# Fitting an antibody to a MoaD family protein

This site on a MoaD family protein from Halanaerobiales asks for two kinds of chemistry at once. Its strands expose aliphatic and aromatic side chains beside a lysine, while its loops offer asparagine, histidine, glutamine and aspartate. A binder has to cover the greasy surface and also compensate any polar groups that it takes away from water.

Target sequence: MALIVKFYSLFKINLKSPGVEYELEGETTISKLIKKLDQDFDGYFSQKLLESDGSIAPGSIILVNGHNVIHLEGLETKIDNQDTVTLFPPSAGG

Starting antibody Fv: VH: QVQLQESGPGLVAPSQSLSITCTVSGFSLTSYDVNWVRQPPGKGLEWLGMILYKGKIYYNSALKSRLSISKDNSKSQVFLKMNSLHTDDTARYYCARWSDYGLDYWGQGTTLTVSS VL: DIVLTQSPASLSASVGETVTITCRASGNAGYLLAWYQQKQGKSPQLLVYYVDNLADGVPSRFSGSGSGTQYSLKINSLQPEDFGSYYCQHLSGNTLTFGGGTKLEIK

Every structure and outcome here comes from computation, and none from a binding experiment or other measurement. Antibody residues are marked heavy or light and numbered sequentially along each chain. Each mutant is made from, and compared with, the best design so far, called the reference.

## Light Tyr31→Arg, Tyr49→Arg and Asn94→Asp

In the starting design, light Tyr31 rests against target Ser9, Ile61 and Phe88. Light Tyr49 meets target Tyr8, and light Asn94 grazes target His71.

The mutant ranks higher and becomes the reference. Light Arg31 still covers target Ile61 and Phe88, while the other new residues find no lasting partner. The pose shifts: heavy Asp100 gains a hydrogen bond to target Tyr8, and heavy Trp98 moves its hydrogen bond from the backbone of target Asn65 to that of Gly66. This comparison alone cannot credit any single substitution.

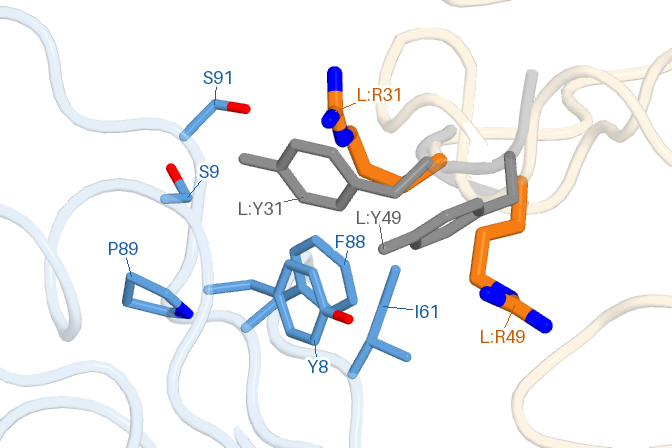
Light Tyr31→Arg and Tyr49→Arg, with old side chains gray, new ones orange, and target residues, including Tyr8, Ile61 and Phe88, blue. Each close-up shows one of several predicted models, with close polar atoms joined by dashes; only those that persist from model to model count as bonds in the text.

## Heavy Tyr101→Ile

Heavy Tyr101, in CDR-H3, only brushes target Leu63 and Gly66. Isoleucine here is strongly disfavored by the calculation, so tyrosine stays. No reliable pose emerges, a result that such faint contacts do not explain. The ring may support the shape of its own loop.

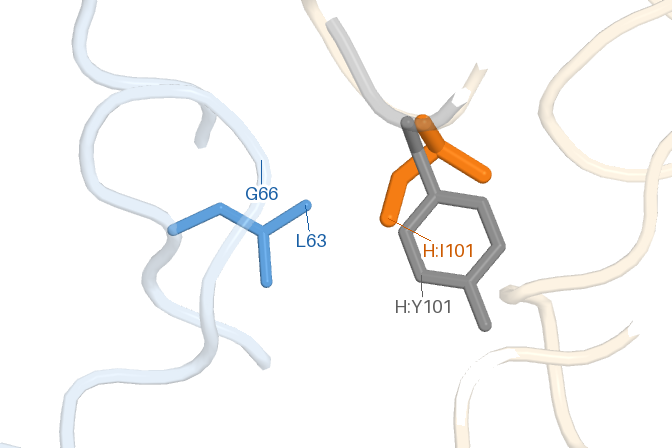
Heavy Tyr101→Ile beside target Leu63 and Gly66.

## Heavy Asp100→Trp

Next door, heavy Asp100 forms a salt bridge with target Lys6 and hydrogen bonds with target Tyr8 and Thr86. The tryptophan mutant ranks far lower and is set aside. It cannot be placed on the target with confidence, plausibly because a bulky neutral ring replaces a small carboxylate suited to this polar cluster.

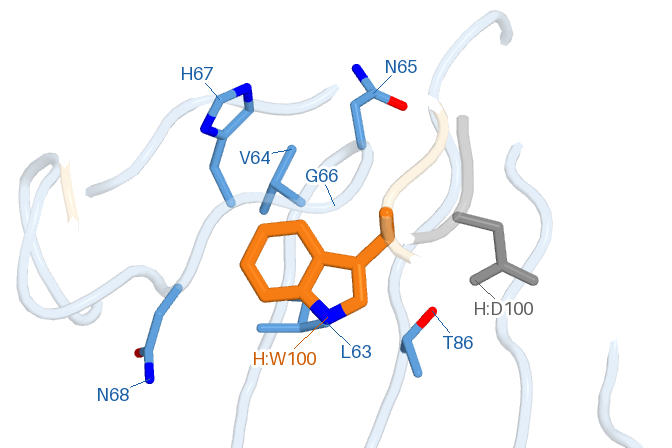
Heavy Asp100→Trp laid onto the earlier design's pose, with target Leu63 through Asn68 and Thr86.

## Light Arg31→Tyr

Light Arg31, in CDR-L1, lies across target Ile61 and Phe88. Restoring tyrosine leaves the ranking about level, and the reference keeps arginine.

Tyrosine covers the same residues and adds a hydrogen bond to target Ser9, but heavy Trp98 and Asp100 lose theirs to target Gly66 and Thr86, respectively. Either a ring or arginine's long hydrocarbon stem seems adequate on this patch.

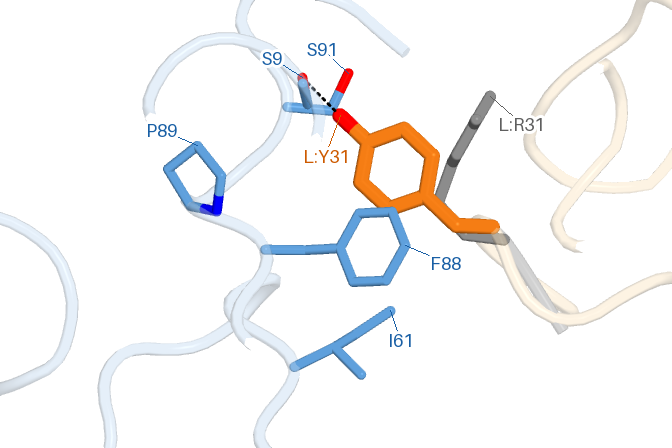
Light Arg31→Tyr near target Ser9, Ile61 and Phe88.

## Heavy Thr30→Ile and Tyr53→Arg, with light Leu32→His

Heavy Thr30 has no persistent target contact, heavy Tyr53 leans on target Asn65, and light Leu32 sits against target Leu63. The calculation disfavors the combination, and the reference stands.

Heavy Ile30 just reaches target Gln82, and heavy Arg53 hydrogen-bonds to target Asn65 and the Gln82 backbone. Light His32 leaves target Leu63 for a hydrogen bond with Asn68, and heavy Lys54 gains a salt bridge to target Asp80. These polar gains may not repay the lost hydrophobic packing, though the substitutions cannot be judged separately.

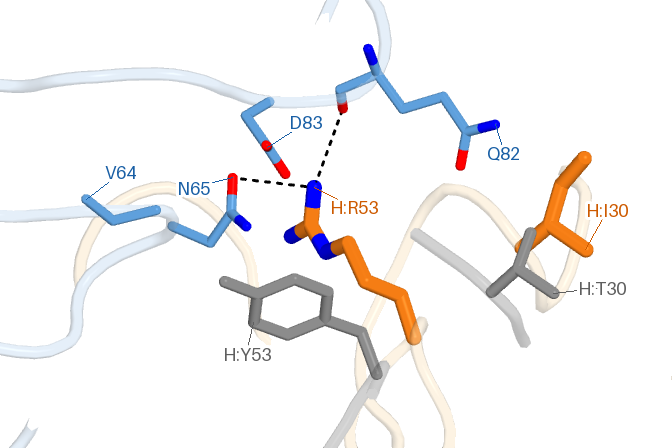
Heavy Tyr53→Arg and Thr30→Ile with target Val64, Asn65, Gln82 and Asp83.

## Heavy Asp100→Gln, with light Leu91→Thr and Gly93→Leu

Heavy Asp100 engages target Lys6, Tyr8 and Thr86. In CDR-L3, light Leu91 skims target Gly66 and His67, and light Gly93 skims target His71.

This mutant ranks far lower and is dropped. The prediction settles on no trustworthy pose. Glutamine, like tryptophan before it, removes the charge facing target Lys6, which suggests a shared cause, but the light substitutions may also contribute.

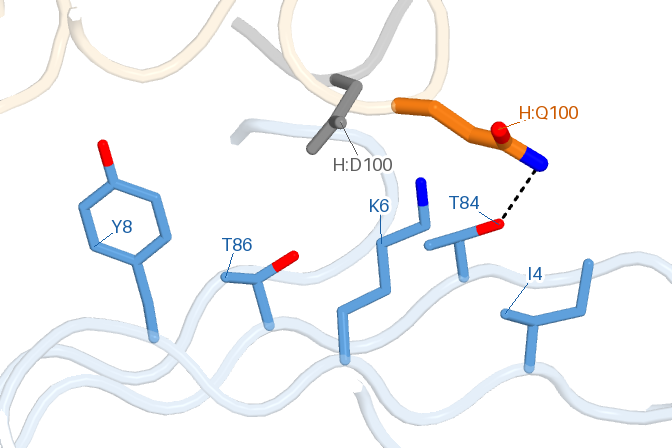
Heavy Asp100→Gln near target Lys6, Tyr8 and Thr86.

## Light Leu91→Lys

Light Leu91, at the margin of target Gly66 and His67, now changes alone. Lysine is disfavored, so leucine remains. The new side chain hydrogen-bonds to target His67, but heavy Met50 loses its packing against that ring. The bond probably does not offset this loss and the cost of bringing a charge into the interface.

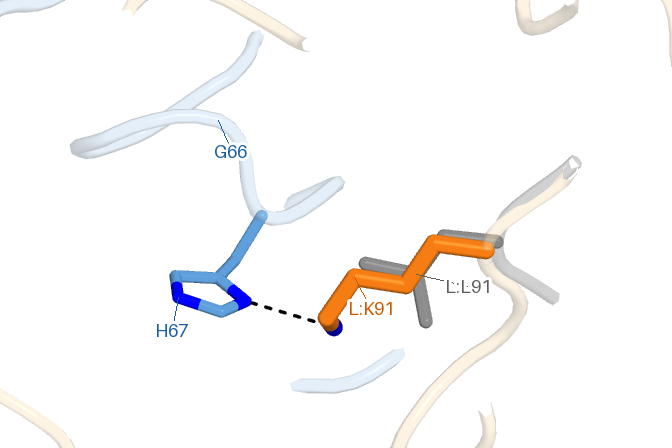
Light Leu91→Lys beside target Gly66 and His67.

## Light Asp94→Asn

Light Asp94, in CDR-L3, has no regular partner on the target. With the original asparagine back, the design ranks lower, and aspartate is kept.

Asparagine finds no partner either, and heavy Trp98 loses its hydrogen bond to the target Gly66 backbone. This reversal isolates light Asp94 as a useful part of the first mutant, perhaps acting through loop conformation or longer-range electrostatics.

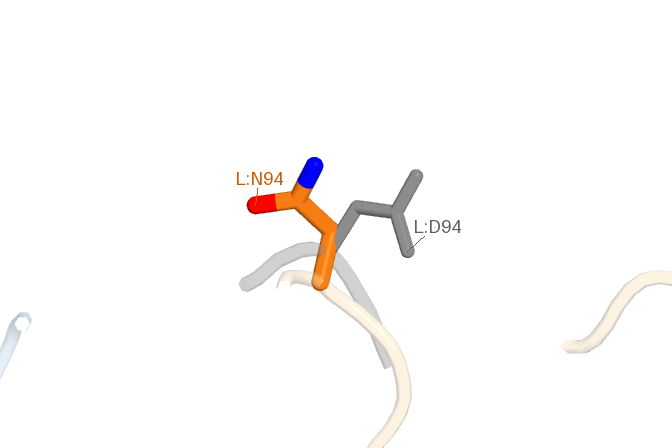
Light Asp94→Asn, with no target residue near enough to draw.

## Heavy Leu52→Gly

Heavy Leu52, in CDR-H2, presses against target His67. Removing its side chain is heavily disfavored, and the reference is unchanged.

Glycine makes no lasting contact, and heavy Asp33 and Trp98 also stop packing against target His67. New polar links from heavy Tyr53 and Lys54 to target Asp83 do not rescue the mutant. Leucine appears to organize the surface that cups the histidine, and glycine may loosen the loop as well.

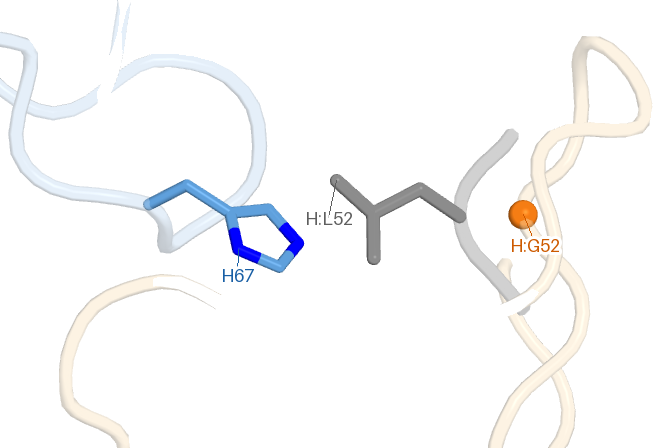
Heavy Leu52→Gly next to target His67.

## Heavy Tyr101→Asn

Heavy Tyr101, with its glancing contacts to target Leu63 and Gly66, is exchanged for a small amide. The mutant ranks far below the reference and is discarded. Again there is no dependable pose. Since neither hydrophobic isoleucine nor polar asparagine can stand in, tyrosine's size or shape probably matters within the antibody.

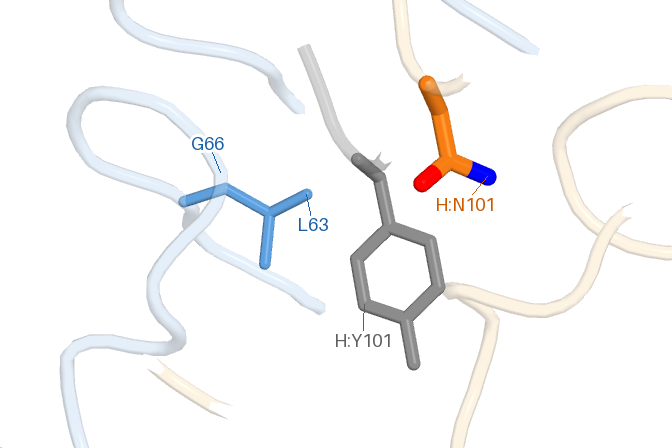
Heavy Tyr101→Asn with target Leu63 and Gly66.

## Heavy Ser31→His

In CDR-H1, heavy Ser31 hydrogen-bonds to target Gln82. The calculation favors histidine, and this mutant becomes the reference.

Heavy His31 lies against target Gln82 and hydrogen-bonds to target Asp80 and the Asn81 backbone. The likely advantage is that imidazole reaches farther than a serine hydroxyl and adds a flat packing surface while remaining polar.

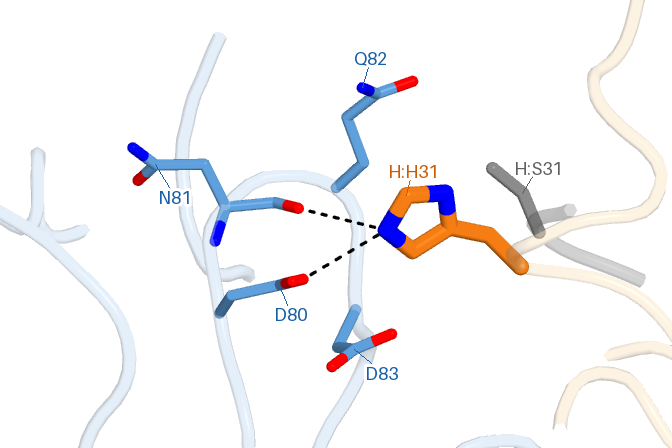
Heavy Ser31→His beside target Asp80, Asn81, Gln82 and Asp83.

## Heavy Tyr58→Arg

Heavy Tyr58, in CDR-H2, makes no sustained target contact in this reference. Arginine ranks about the same and is not adopted. It too stays clear of the target, while heavy His31 trades its hydrogen bonds with target Asp80 and Asn81 for bonding to Asp83, apparently an even exchange.

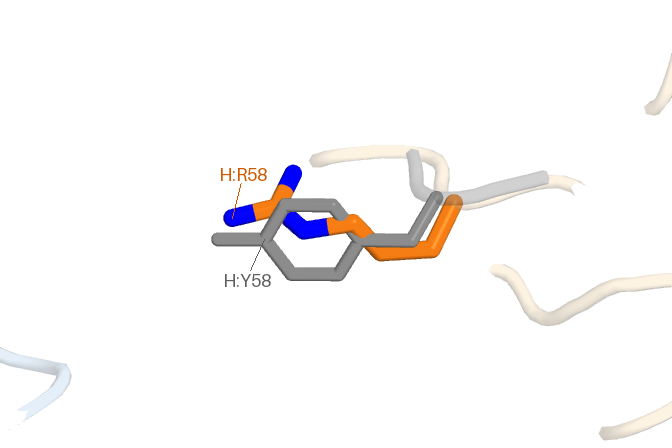
Heavy Tyr58→Arg, with no target residue close enough to show.

## Light Asp94→Asn alongside heavy His31

Light Asp94 still lacks a stable target contact in the reference that carries heavy His31. Asparagine once more ranks lower, so aspartate stays. The amide grazes target His71, which does not account for the drop. The same result in two backgrounds strengthens the case for an indirect benefit from the carboxylate.

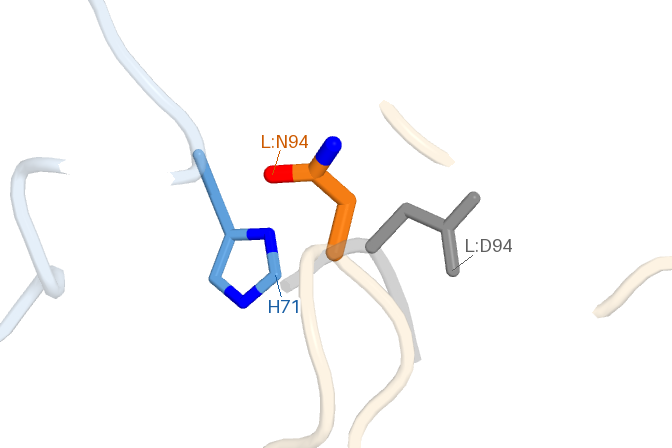
Light Asp94→Asn near target His71.

## Heavy Tyr53→Leu

Heavy Tyr53, in CDR-H2, rests on target Asn65. With leucine the design ranks far higher and becomes the reference.

Heavy Leu53 touches both target Asn65 and Gln82. The heavy Thr30 backbone gains a hydrogen bond to target Gln82, and heavy Lys54 packs against that glutamine and forms a salt bridge with target Asp80. In return, heavy His31 gives up its bonds to target Asp80 and Asn81, and heavy Asp33 its packing against target His67.

The smaller side chain may let the heavy loops settle more snugly. The salt bridge alone is no guarantee, since it also appears in the disfavored mutant containing heavy Arg53.

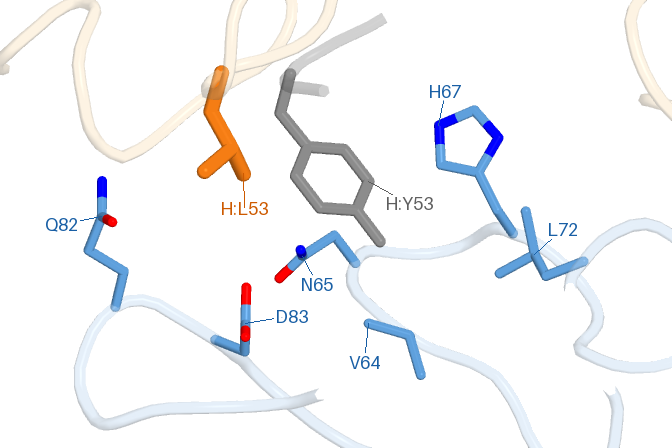
Heavy Tyr53→Leu among target Asn65, His67, Gln82 and Asp83.

## Light Tyr50→Trp

Light Tyr50, in CDR-L2, nestles against target Tyr8, Leu63 and Phe88. The larger ring is strongly disfavored, and tyrosine is retained.

Tryptophan keeps target Tyr8 and Phe88 but loses Leu63. Target Tyr8 also loses its hydrogen bond with heavy Asp100 and its packing with light Asn53. The extra bulk probably disturbs a close fit shared by both chains.

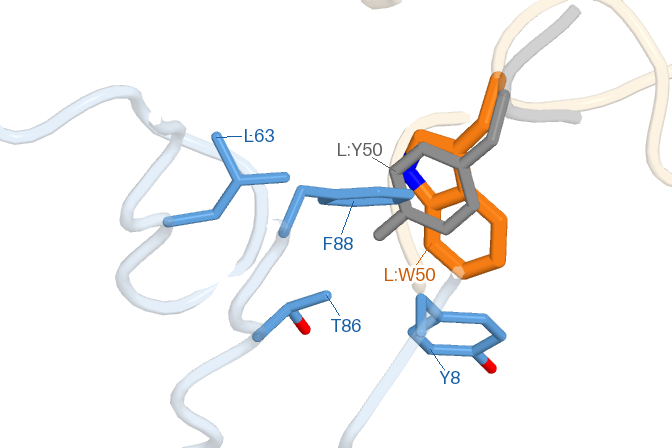
Light Tyr50→Trp with target Tyr8, Leu63, Thr86 and Phe88.

## The resulting design

The best design carries heavy Ser31→His and Tyr53→Leu, together with light Tyr31→Arg, Tyr49→Arg and Asn94→Asp. It ranks far higher than the start, and its interface is predicted with confidence.

Final sequences: VH: QVQLQESGPGLVAPSQSLSITCTVSGFSLTHYDVNWVRQPPGKGLEWLGMILLKGKIYYNSALKSRLSISKDNSKSQVFLKMNSLHTDDTARYYCARWSDYGLDYWGQGTTLTVSS VL: DIVLTQSPASLSASVGETVTITCRASGNAGRLLAWYQQKQGKSPQLLVRYVDNLADGVPSRFSGSGSGTQYSLKINSLQPEDFGSYYCQHLSGDTLTFGGGTKLEIK

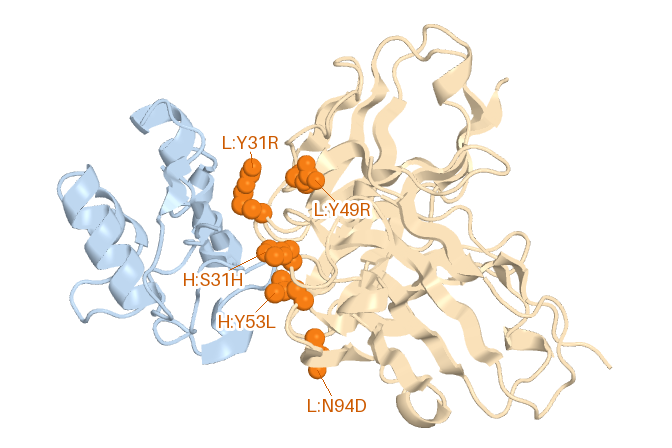
The whole final complex, with the target pale blue, the binder pale orange and side chains that differ from the start as orange spheres.

## What this target wants from a binder

On the strands, the predictions favor well-fitted hydrophobic cover for target Tyr8, Ile61, Leu63 and Phe88. Light Tyr50 and Leu32 supply it, helped by either arginine or tyrosine at light 31. Beside this patch, the small acidic heavy Asp100 pairs with target Lys6 and hydrogen-bonds to target Tyr8.

On the loops, they favor enclosing target His67. In the final model, heavy Met50, Leu52 and Tyr58 and light Leu91 surround it, heavy Asp33 hydrogen-bonds to it, and heavy Trp98 bonds to the nearby target Asn65 backbone. Around target Gln82, the preferred side chains are histidine at heavy 31 and a compact leucine at heavy 53, with heavy Lys54 offering a positive charge to target Asp80 and Asp83.

The calculation disfavors losing the carboxylate at heavy 100, stripping heavy 52 to glycine, enlarging light 50 to tryptophan and placing lysine at light 91. Extra hydrogen bonds do not raise the ranking reliably when packing is lost. Heavy Tyr101 and light Asp94 are also worth keeping, because predicted binding suffers when they are replaced, even though they have little or no contact with the target.